An exposed β-strand poses a double chemical problem: its backbone needs hydrogen-bond partners, while the greasy side chains around it need cover. This site, on a BrnT family toxin from Desulfovibrionaceae, adds acidic residues in a neighbouring loop. The binder is an antibody Fv. All structures are predicted, and every binding verdict is computed from their interfaces rather than measured.

The target sequence is: MRFEFDTNKSHANRTKHGIDFIEIQALWDDPDLLVIPAKTEDEPRFLAIGRIAGKHWSVVITFRGQAVRIISARRSRKNEVLLYEG

The starting design, our first reference, is: VH: QVQLVESGGGVVQPGRSLRLSCAASGFTLSNKAMHWVRQAPGKGLEWVAVMKGDGGIIDYVDSVKGRFTISRDNSKNTLYLQMNRLRAEDTAVYYCARIHGNSNLDVPIPRYNGFNVWGQGTTVTVSS VL: DIQMTQSPSSLSASVGDRVTITCRASQGIGYNLGWYQQKPGKAPKRLIYAAALLSSGVPSRFSGSGSGTEFTLTISSVQPEDFVTYYCLQGYSLPYTFGGGTKVEIK

Co-folded model of the target and the binder:
């Protein structure tokens, strides 16, 4: 799978949330990755919820051709963990 | 390891019944959307039935409505398909499959995941 | 019910060829399209979900694209193990429906 992202936003995300957009790509190694709609006004966006090393992360993405564009990444909220684990 | 294992297939005459089992391990099936999918010999895949996590949504393909019943036993972590009044056209390999994520009773959040876990299948042959 | 028209029903290719398979939905399904690979005698295996997301452990030569009514699975350089059958599946509304399948055969 091919990923795209803004390098400056990746660095800002690491400062704010403790993960950059290279590191978050490991989320796609989770065979149980959950993908749901994300709130959007213009282009379609999706929320990917998964685990890296026992911790839950939530990633906002969109599609660009055959690439996945990473928009933001953060630790999962309680309701997102509930959707993922049940 | 997440796994689904089907059993209960066999050769039966038309009009008879079979019950298929699908044992889940590595996850709790009670809050997942669980499905049956079948494939007739030499043919494509056909969706058969679904039970969502709390049992609130159950649906079937039209050709089996009134004859097949999906159910589960949460204490055994096992999904069932009761197949009554079997017909020759029900001859197929039957798979159970899972869509990941907590199933919601009233306001389903769309899941883009598709069937991420499949069993190996169990064969049902209906012939006279 | 949503009809999924998958094409071609079969194709021949040589190792290293680019292979393209399409599915057309009879109505808009957003991104609720998955691609499945099935080897003879085996259960289907999810390759692509959400129209374009590659499943864990699937080689990067596989890719998916599309939304709404038109979807494409591409194998950028087909390998010997890829000469099997592929199905699309819409997961937008019940009953979920598969495409008719595409058998990829060695030339």
């Amino acid at each position: 799978m091919r990923f795209e992202f803004d390098t400056n936003k990746s660095h800002a995300n690491r400062t704010k949330h403790g993960i950059d957009f290279i590191e978050i790509q490991a989320l796609w190694d989770d065979p149980d990755l959950l993908v749901i709609p994300a709130k959007t006004e213009d282009e379609p966006r999706f929320l990917a919820i998964g685990r890296i090393a026992g911790k839950h992360w939530s990633v906002v993405i969109t599609f660009r051709g055959q690439a996945v564009r990473i928009i933001s990444a953060r630790r999962s909220r309680k309701n997102e963990v509930l959707l993922y684990e049940g | 390891q997440v796994q689904l294992v089907e059993s209960g297939g066999g050769v039966v005459q038309p009009g008879r019944s079979l019950r298929l089992s699908c044992a889940a391990s590595g996850f709790t099936l009670s809050n997942k959307a669980m499905h049956w999918v079948r494939q007739a010999p030499g043919k494509g895949l056909e969706w058969v039935a679904v039970m969502k996590g709390d049992g609130g949504i159950i649906d079937y393909v039209d050709s089996v409505k009134g004859r097949f019943t999906i159910s589960r036993d949460n204490s055994k972590n096992t999904l069932y398909l009761q197949m009554n009044r079997l017909r020759a056209e029900d001859t197929a390999v039957y798979y159970c499959a899972r869509i990941h994520g907590n199933s919601n009773l009233d306001v389903p959040i769309p899941r883009y995941n598709g069937f991420n876990v499949w069993g190996q299948g169990t064969t049902v042959t209906v012939s006279s | 019910d949503i009809q999924m028209t998958q094409s071609p029903s079969s194709l021949s290719a040589s190792v290293g060829d680019r292979v393209t398979i399409t599915c057309r939905a009879s109505q808009g399904i957003g991104y609720n399209l998955g691609w499945y690979q099935q080897k003879p005698g085996k259960a289907p295996k999810r390759l692509i979900y959400a129209a374009a997301l590659l499943s864990s452990g699937v080689p990067s030569r596989f890719s998916g694209s599309g939304s709404g009514t038109e979807f494409t699975l591409t194998i950028s350089s087909v390998q010997p193990e890829d000469f099997v059958t592929y199905y699309c599946l819409q997961g937008y509304s019940l009953p979920y429906t598969f495409g008719g399948g595409t058998k990829v055969e060695i030339k």

Numbering runs sequentially along each chain. Binder residues carry VH or VL, and all others belong to the target. Initially, CDR-H3 lies along the target from Asp32 to Pro37 and reaches its C-terminal end, while VL covers the surface around Phe46 and Phe63.

We begin with leucine in place of VH Arg98, which forms a salt bridge with Asp32, and glutamate in place of VL Leu53, which rests against Met1, Val35, Ile61, Phe63 and Val68. The binder bearing these mutations is predicted to engage the target far less tightly than the reference does. No reliable pose emerges. Breaking an ion pair and burying a charge are both plausible causes.

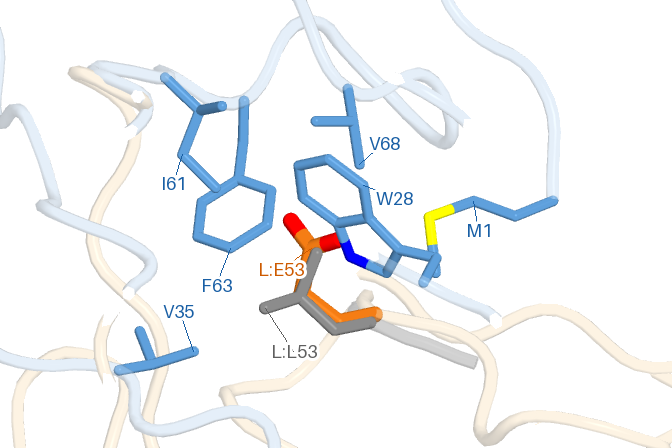
Glutamate in place of VL Leu53, overlaid on the reference pose near Val35 and Phe63, with the old side chain gray, the new orange and target residues blue. The close-ups each come from a single predicted structure, whose polar contacts are dashed; the discussion ignores those that don't recur across predictions.

The next mutant has asparagine in place of VH Arg98, the partner of Asp32, and valine in place of VH Asn113, which hydrogen-bonds to the backbone of Leu33 and Val35. Introducing them is expected to lower binding sharply. The model cannot place the binder confidently, perhaps because asparagine lacks arginine's charge and reach, and valine has no polar side chain.

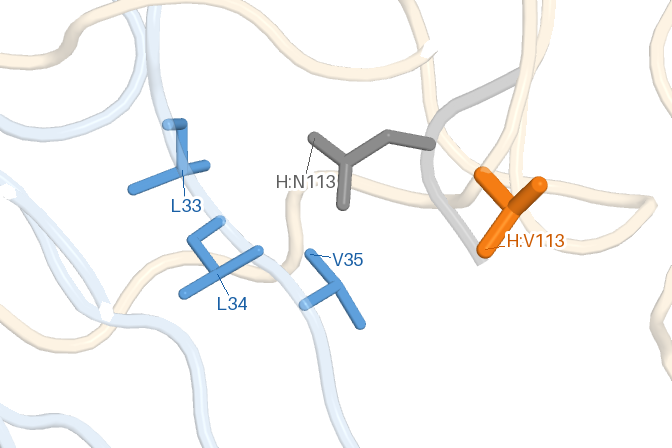
Valine in place of VH Asn113, overlaid on the reference pose beside Leu33, Leu34 and Val35.

Now take valine in place of VH Leu105, which has no steady contact, and proline in place of VL Ala52, which touches Phe63. This sequence is predicted to bind more tightly, and becomes the reference. VH Val105 stays clear, VL Pro52 still meets Phe63, and VL Ser63 now packs against Gln66. Proline may stiffen CDR-L2, though neither mutation is tested alone.

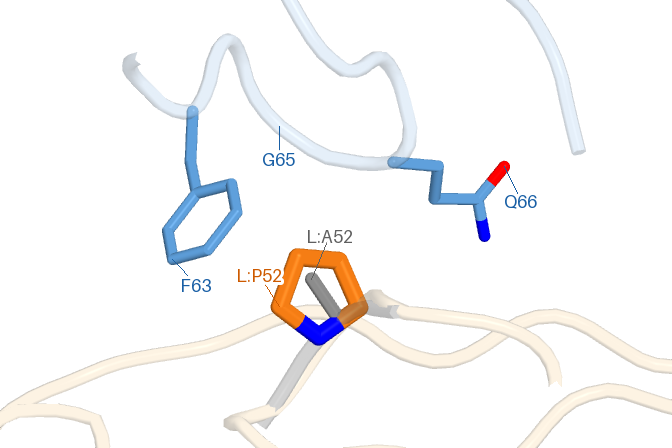
Proline in place of VL Ala52, near Phe63, Gly65 and Gln66.

The binder is next altered by serine in place of VH Asn31, lysine in place of VH Tyr112 and serine in place of VL Tyr49. The asparagine grazes Glu85 and Gly86, both tyrosines touch Val35, and VH Tyr112 also covers Ile36, Pro37 and Phe46. The predicted grip is greatly loosened. No dependable pose remains, plausibly because two rings leave a hydrophobic surface.

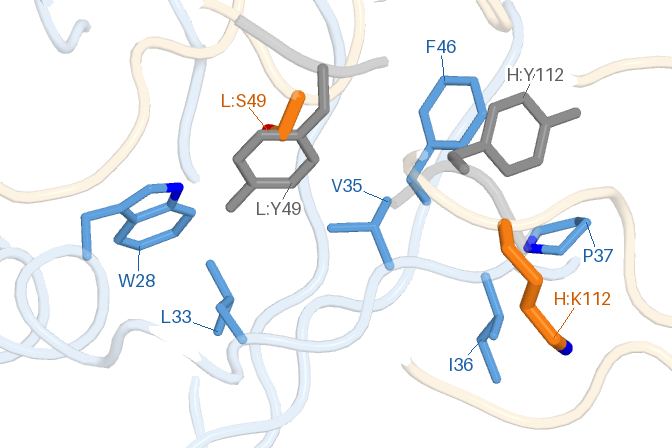
Lysine in place of VH Tyr112 and serine in place of VL Tyr49, overlaid on the reference pose near Val35, Pro37 and Phe46.

Consider threonine in place of VH Gly101, which brushes Leu34, Leu83 and Tyr84, and methionine in place of VL Leu54, which touches Met1. When these are introduced, the modelled complex is much weaker. Methionine keeps its contact, but VH Asn102 loses its backbone hydrogen bond with Leu83, and VH Ile109 leaves Ile36 and Leu83. A side chain at VH 101 may distort the loop.

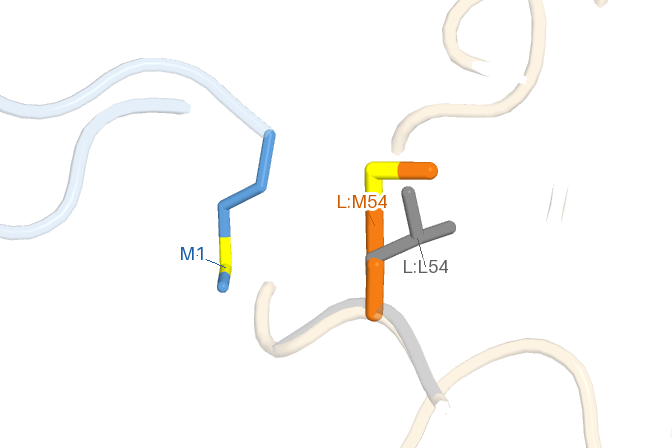
Methionine in place of VL Leu54, beside Met1.

Next come arginine in place of VH Asn102, glycine in place of VL Tyr49 and threonine in place of VL Ser56. The old residues respectively hydrogen-bond to the backbone of Leu82 and Leu83, cover Val35, and hydrogen-bond to the backbone of Asp29. As a result, much predicted affinity is lost. Without a credible pose, the cause is uncertain, though removing the VL Tyr49 ring is again a suspect.

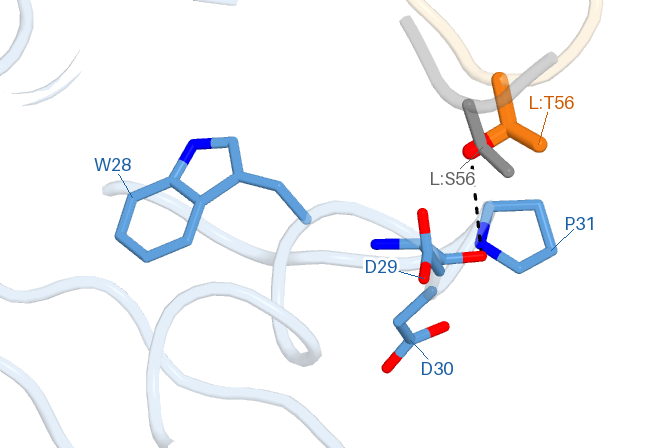
Threonine in place of VL Ser56, near Asp29 and Pro31.

Another mutant carries leucine in place of VH Ile109, which touches Ile36 and Leu83, and glutamate in place of VL Tyr31, which lies against Pro44, Phe46 and Phe63. It is predicted to engage the target far less tightly than the reference does. Its placement is unresolved. A carboxylate among phenylalanines seems a likelier culprit than exchanging two isomers.

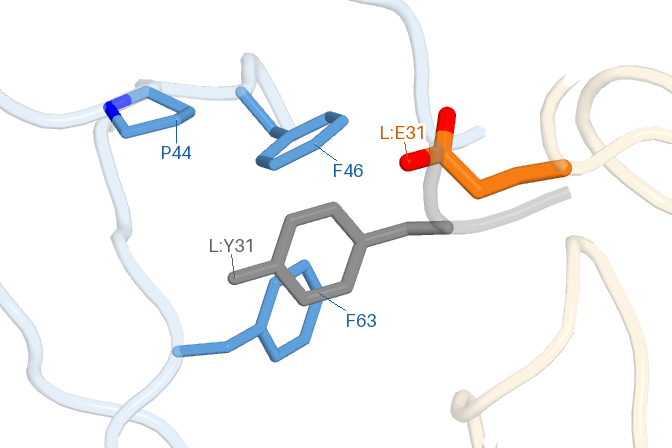
Glutamate in place of VL Tyr31, near Pro44, Phe46 and Phe63.

Now try tryptophan in place of VH Tyr112, which spans Val35 to Pro37 and Phe46, and phenylalanine in place of VL Tyr31, the neighbour of Pro44, Phe46 and Phe63. Introducing them is expected to lower binding. Phenylalanine keeps all those contacts, whereas tryptophan retains only Phe46 and loses the tyrosine's backbone hydrogen bond with Val35. The larger ring probably fits poorly along the strand.

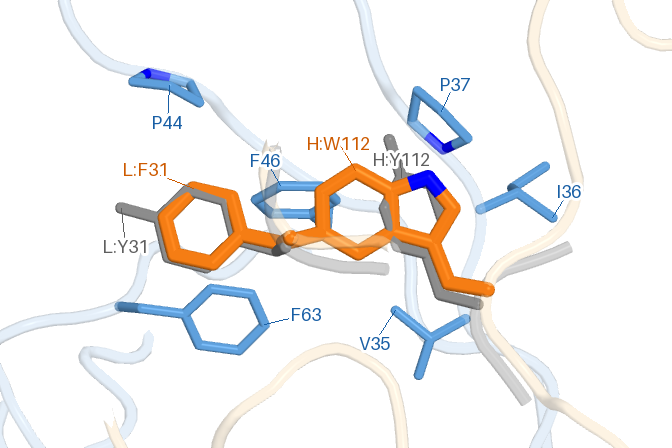
Tryptophan in place of VH Tyr112 and phenylalanine in place of VL Tyr31, near Val35, Pro37, Phe46 and Phe63.

The following sequence contains leucine in place of VH Asn31, leucine in place of VH Val105 and glycine in place of VH Asn113. The first old residue skims Glu85 and Gly86, the second has no steady contact, and the third bonds to the backbone of Leu33 and Val35. Predicted binding is about unchanged, and the reference stays. Glycine gives up those bonds, while VH Leu31 meets Gly86 and VH Leu105 meets Leu82 and Leu83. New packing may offset the loss.

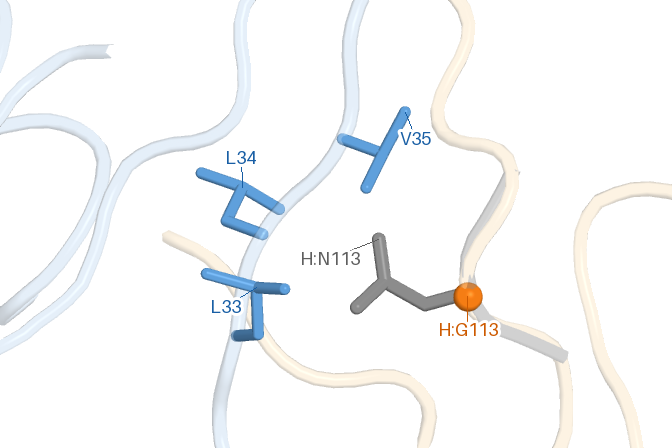
Glycine in place of VH Asn113, beside Leu33, Leu34 and Val35.

The binder is then altered by valine in place of VH Arg98, tryptophan in place of VH Asn113 and histidine in place of VH Asn116. The arginine and VH Asn116 both hold Asp32, and VH Asn113 bonds to the adjoining backbone. The computed grip is greatly loosened. No trustworthy pose is found. Asp32 probably loses its partners, and tryptophan may crowd the strand.

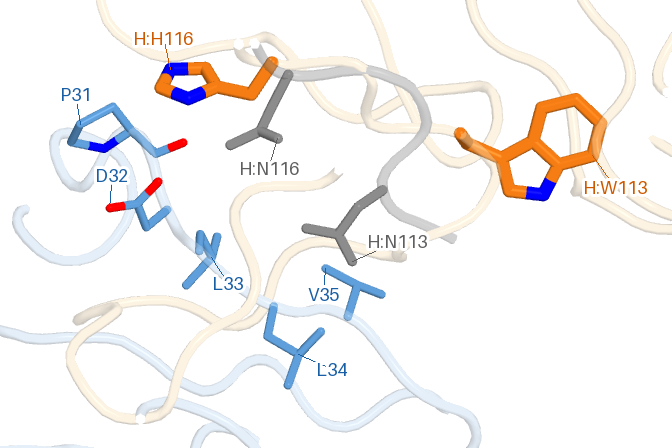
Tryptophan in place of VH Asn113 and histidine in place of VH Asn116, overlaid on the reference pose along Pro31 to Val35.

Next are valine in place of VH Asn102, valine in place of VH Asn113 and isoleucine in place of VL Leu53. The asparagines bond to target backbone around Leu83 and Val35 respectively, and the leucine touches Val35 and Phe63. When these are introduced, the predicted complex is far weaker. The pose is uncertain. All three newcomers branch at the β-carbon, which may be awkward in close quarters.

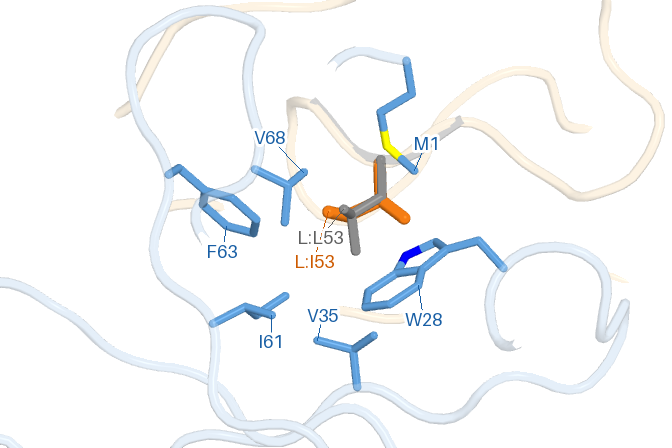
Isoleucine in place of VL Leu53, overlaid on the reference pose near Val35 and Phe63.

Consider threonine in place of VH Ile58, which has no steady contact, and glutamine in place of VH Pro110, which touches Pro37. As a result, predicted affinity is gained, and this mutant becomes the reference. Neither new residue steadily touches the target. VH Val107 reaches Ile36, VH Ile109 shifts to Leu34, and VH Tyr112 lets go of Val35. Removing proline may let the loop resettle, but the contacts do not clearly explain the gain.

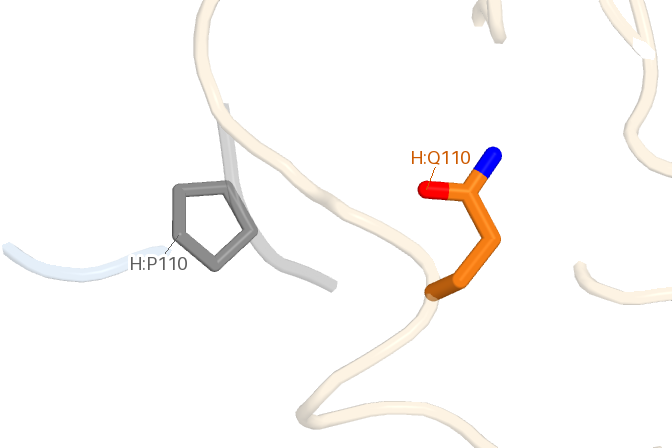
Glutamine in place of VH Pro110, with the old binder overlaid on the new pose.

Now comes tyrosine in place of VH Asn102, which contacts Leu83 and Gly86, with leucine in place of VL Ser56, which bonds to the backbone of Asp29. This binder is predicted to engage the target less tightly than the reference does. Tyrosine preserves the backbone bond with Leu83 and adds Leu82. Leucine still touches Asp29 and Pro31 but loses the hydrogen bond, which may account for the decline.

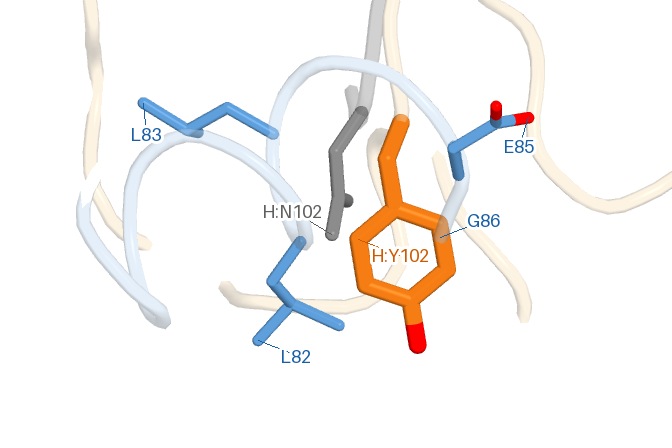
Tyrosine in place of VH Asn102, near Leu82, Leu83 and Gly86.

Take tryptophan in place of VH Asn113, phenylalanine in place of VL Pro52 and tyrosine in place of VL Ser56. The old residues meet the Val35 backbone, Phe63 and the Asp29 backbone, respectively. Introducing these is expected to lower binding severely. No convincing pose forms, perhaps because three large rings cannot fit where small residues sat.

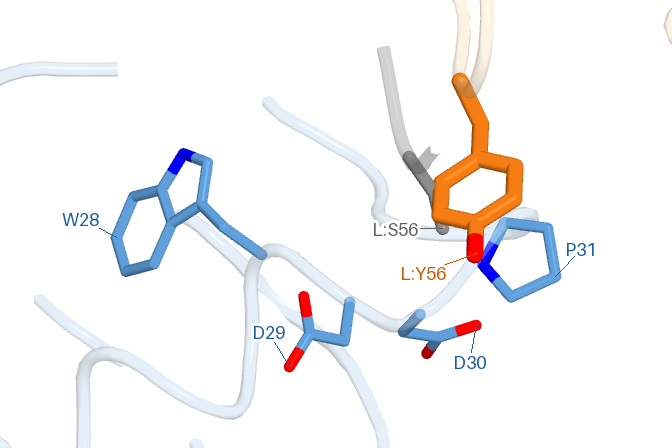
Tyrosine in place of VL Ser56, near Asp29 and Pro31.

Another sequence contains phenylalanine in place of VH Val105, which touches Leu83, and arginine in place of VL Ser56, the partner of Asp29. It is predicted to bind far more loosely. Phenylalanine reaches Leu82 and Leu83, and arginine keeps the bond to the Asp29 backbone. However, VH His100 loses its hydrogen bond to Tyr84, and VH Asn116 its bond to Asp32. Extra bulk may nudge the binder out of position.

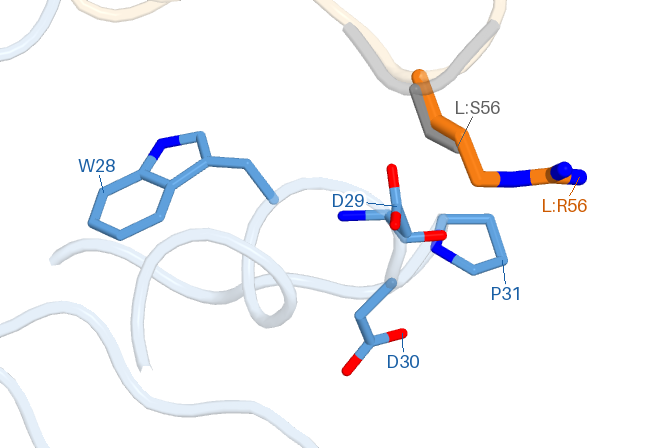
Arginine in place of VL Ser56, near Asp29, Asp30 and Pro31.

The binder is now altered by isoleucine in place of VH Leu29, aspartate in place of VH Pro108 and phenylalanine in place of VH Arg111. None of the old residues steadily touches the target. The predicted grip is tightened, making this the reference. Of the three, only phenylalanine makes contact, nestling against Leu34, Ile36 and Leu83, and VH Tyr112 regains its backbone bond with Val35. Covering that greasy cluster is a likely benefit, although the other mutations may contribute.

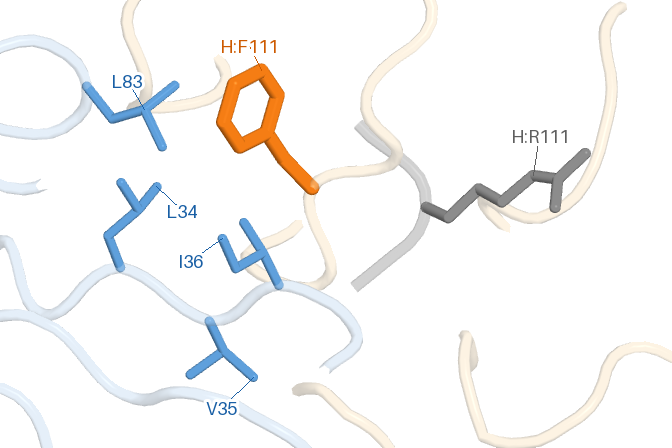
Phenylalanine in place of VH Arg111 near Leu34, Ile36 and Leu83, with the old binder overlaid on the new pose.

Next come glutamine in place of VH Gly101, phenylalanine in place of VH Ile109 and leucine in place of VL Tyr31. The glycine grazes Leu34 and Leu83, the isoleucine touches Ile36 and Leu83, and the tyrosine covers Pro44, Phe46 and Phe63. When these are introduced, the modelled complex is much weaker. Neither new VH residue holds a contact, and leucine misses Pro44. As with threonine at VH 101, the backbone bond from VH Asn102 to Leu83 disappears, suggesting that the loop needs glycine there.

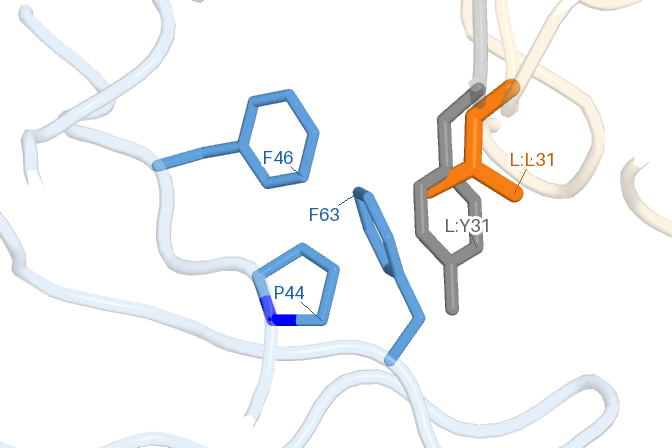
Leucine in place of VL Tyr31, near Pro44, Phe46 and Phe63.

Now consider isoleucine in place of VL Gly91 and tryptophan in place of VL Tyr96, both CDR-L3 residues without steady contacts. Predicted affinity is essentially neither gained nor lost, so the reference stays. Despite small contact gains in VH, both new side chains remain off the target, which probably explains the tolerance.

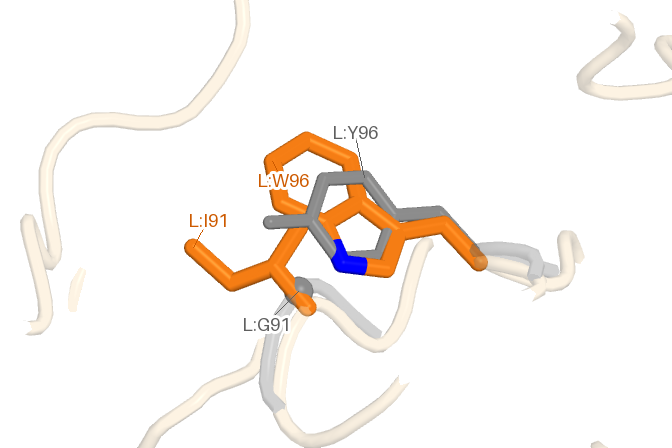
Isoleucine in place of VL Gly91 and tryptophan in place of VL Tyr96.

The best design overall carries Ile29, Thr58, Val105, Asp108, Gln110 and Phe111 in VH and Pro52 in VL. Its interface is confidently modelled, and it is predicted to bind far better than the start.

Its sequence is: VH: QVQLVESGGGVVQPGRSLRLSCAASGFTISNKAMHWVRQAPGKGLEWVAVMKGDGGITDYVDSVKGRFTISRDNSKNTLYLQMNRLRAEDTAVYYCARIHGNSNVDVDIQFYNGFNVWGQGTTVTVSS VL: DIQMTQSPSSLSASVGDRVTITCRASQGIGYNLGWYQQKPGKAPKRLIYAAPLLSSGVPSRFSGSGSGTEFTLTISSVQPEDFVTYYCLQGYSLPYTFGGGTKVEIK

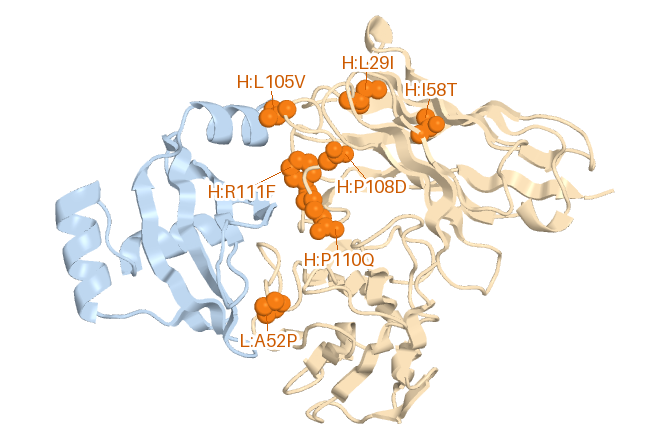
The final complex, with the target pale blue, the binder pale orange and side chains that differ from the start as orange spheres.

The predictions favor a binder that pairs precise polar contacts with well-fitted hydrophobic cover, though grouped mutations leave individual contributions uncertain. Asp32 wants the positive charge of VH Arg98, supported by VH His100 and VH Asn116. Target backbone is met by VH Asn102, VH Tyr112, VH Asn113 and VL Ser56, with VH Gly101 apparently preserving the loop's shape. VH 113 can shrink to glycine, at least alongside added packing.

The cluster of Leu34, Ile36 and Leu83 suits VH Phe111 and VH Ile109. The surface around Val35, Phe46 and Phe63 favors aromatic rings at VH 112, VL 31 and VL 49, with compact nonpolar residues at VL 52 and VL 53. The predictions argue against putting charges on these greasy patches, stripping Asp32 of its partners, or adding bulk at VH 101, VH 112, VH 113 and VL 56.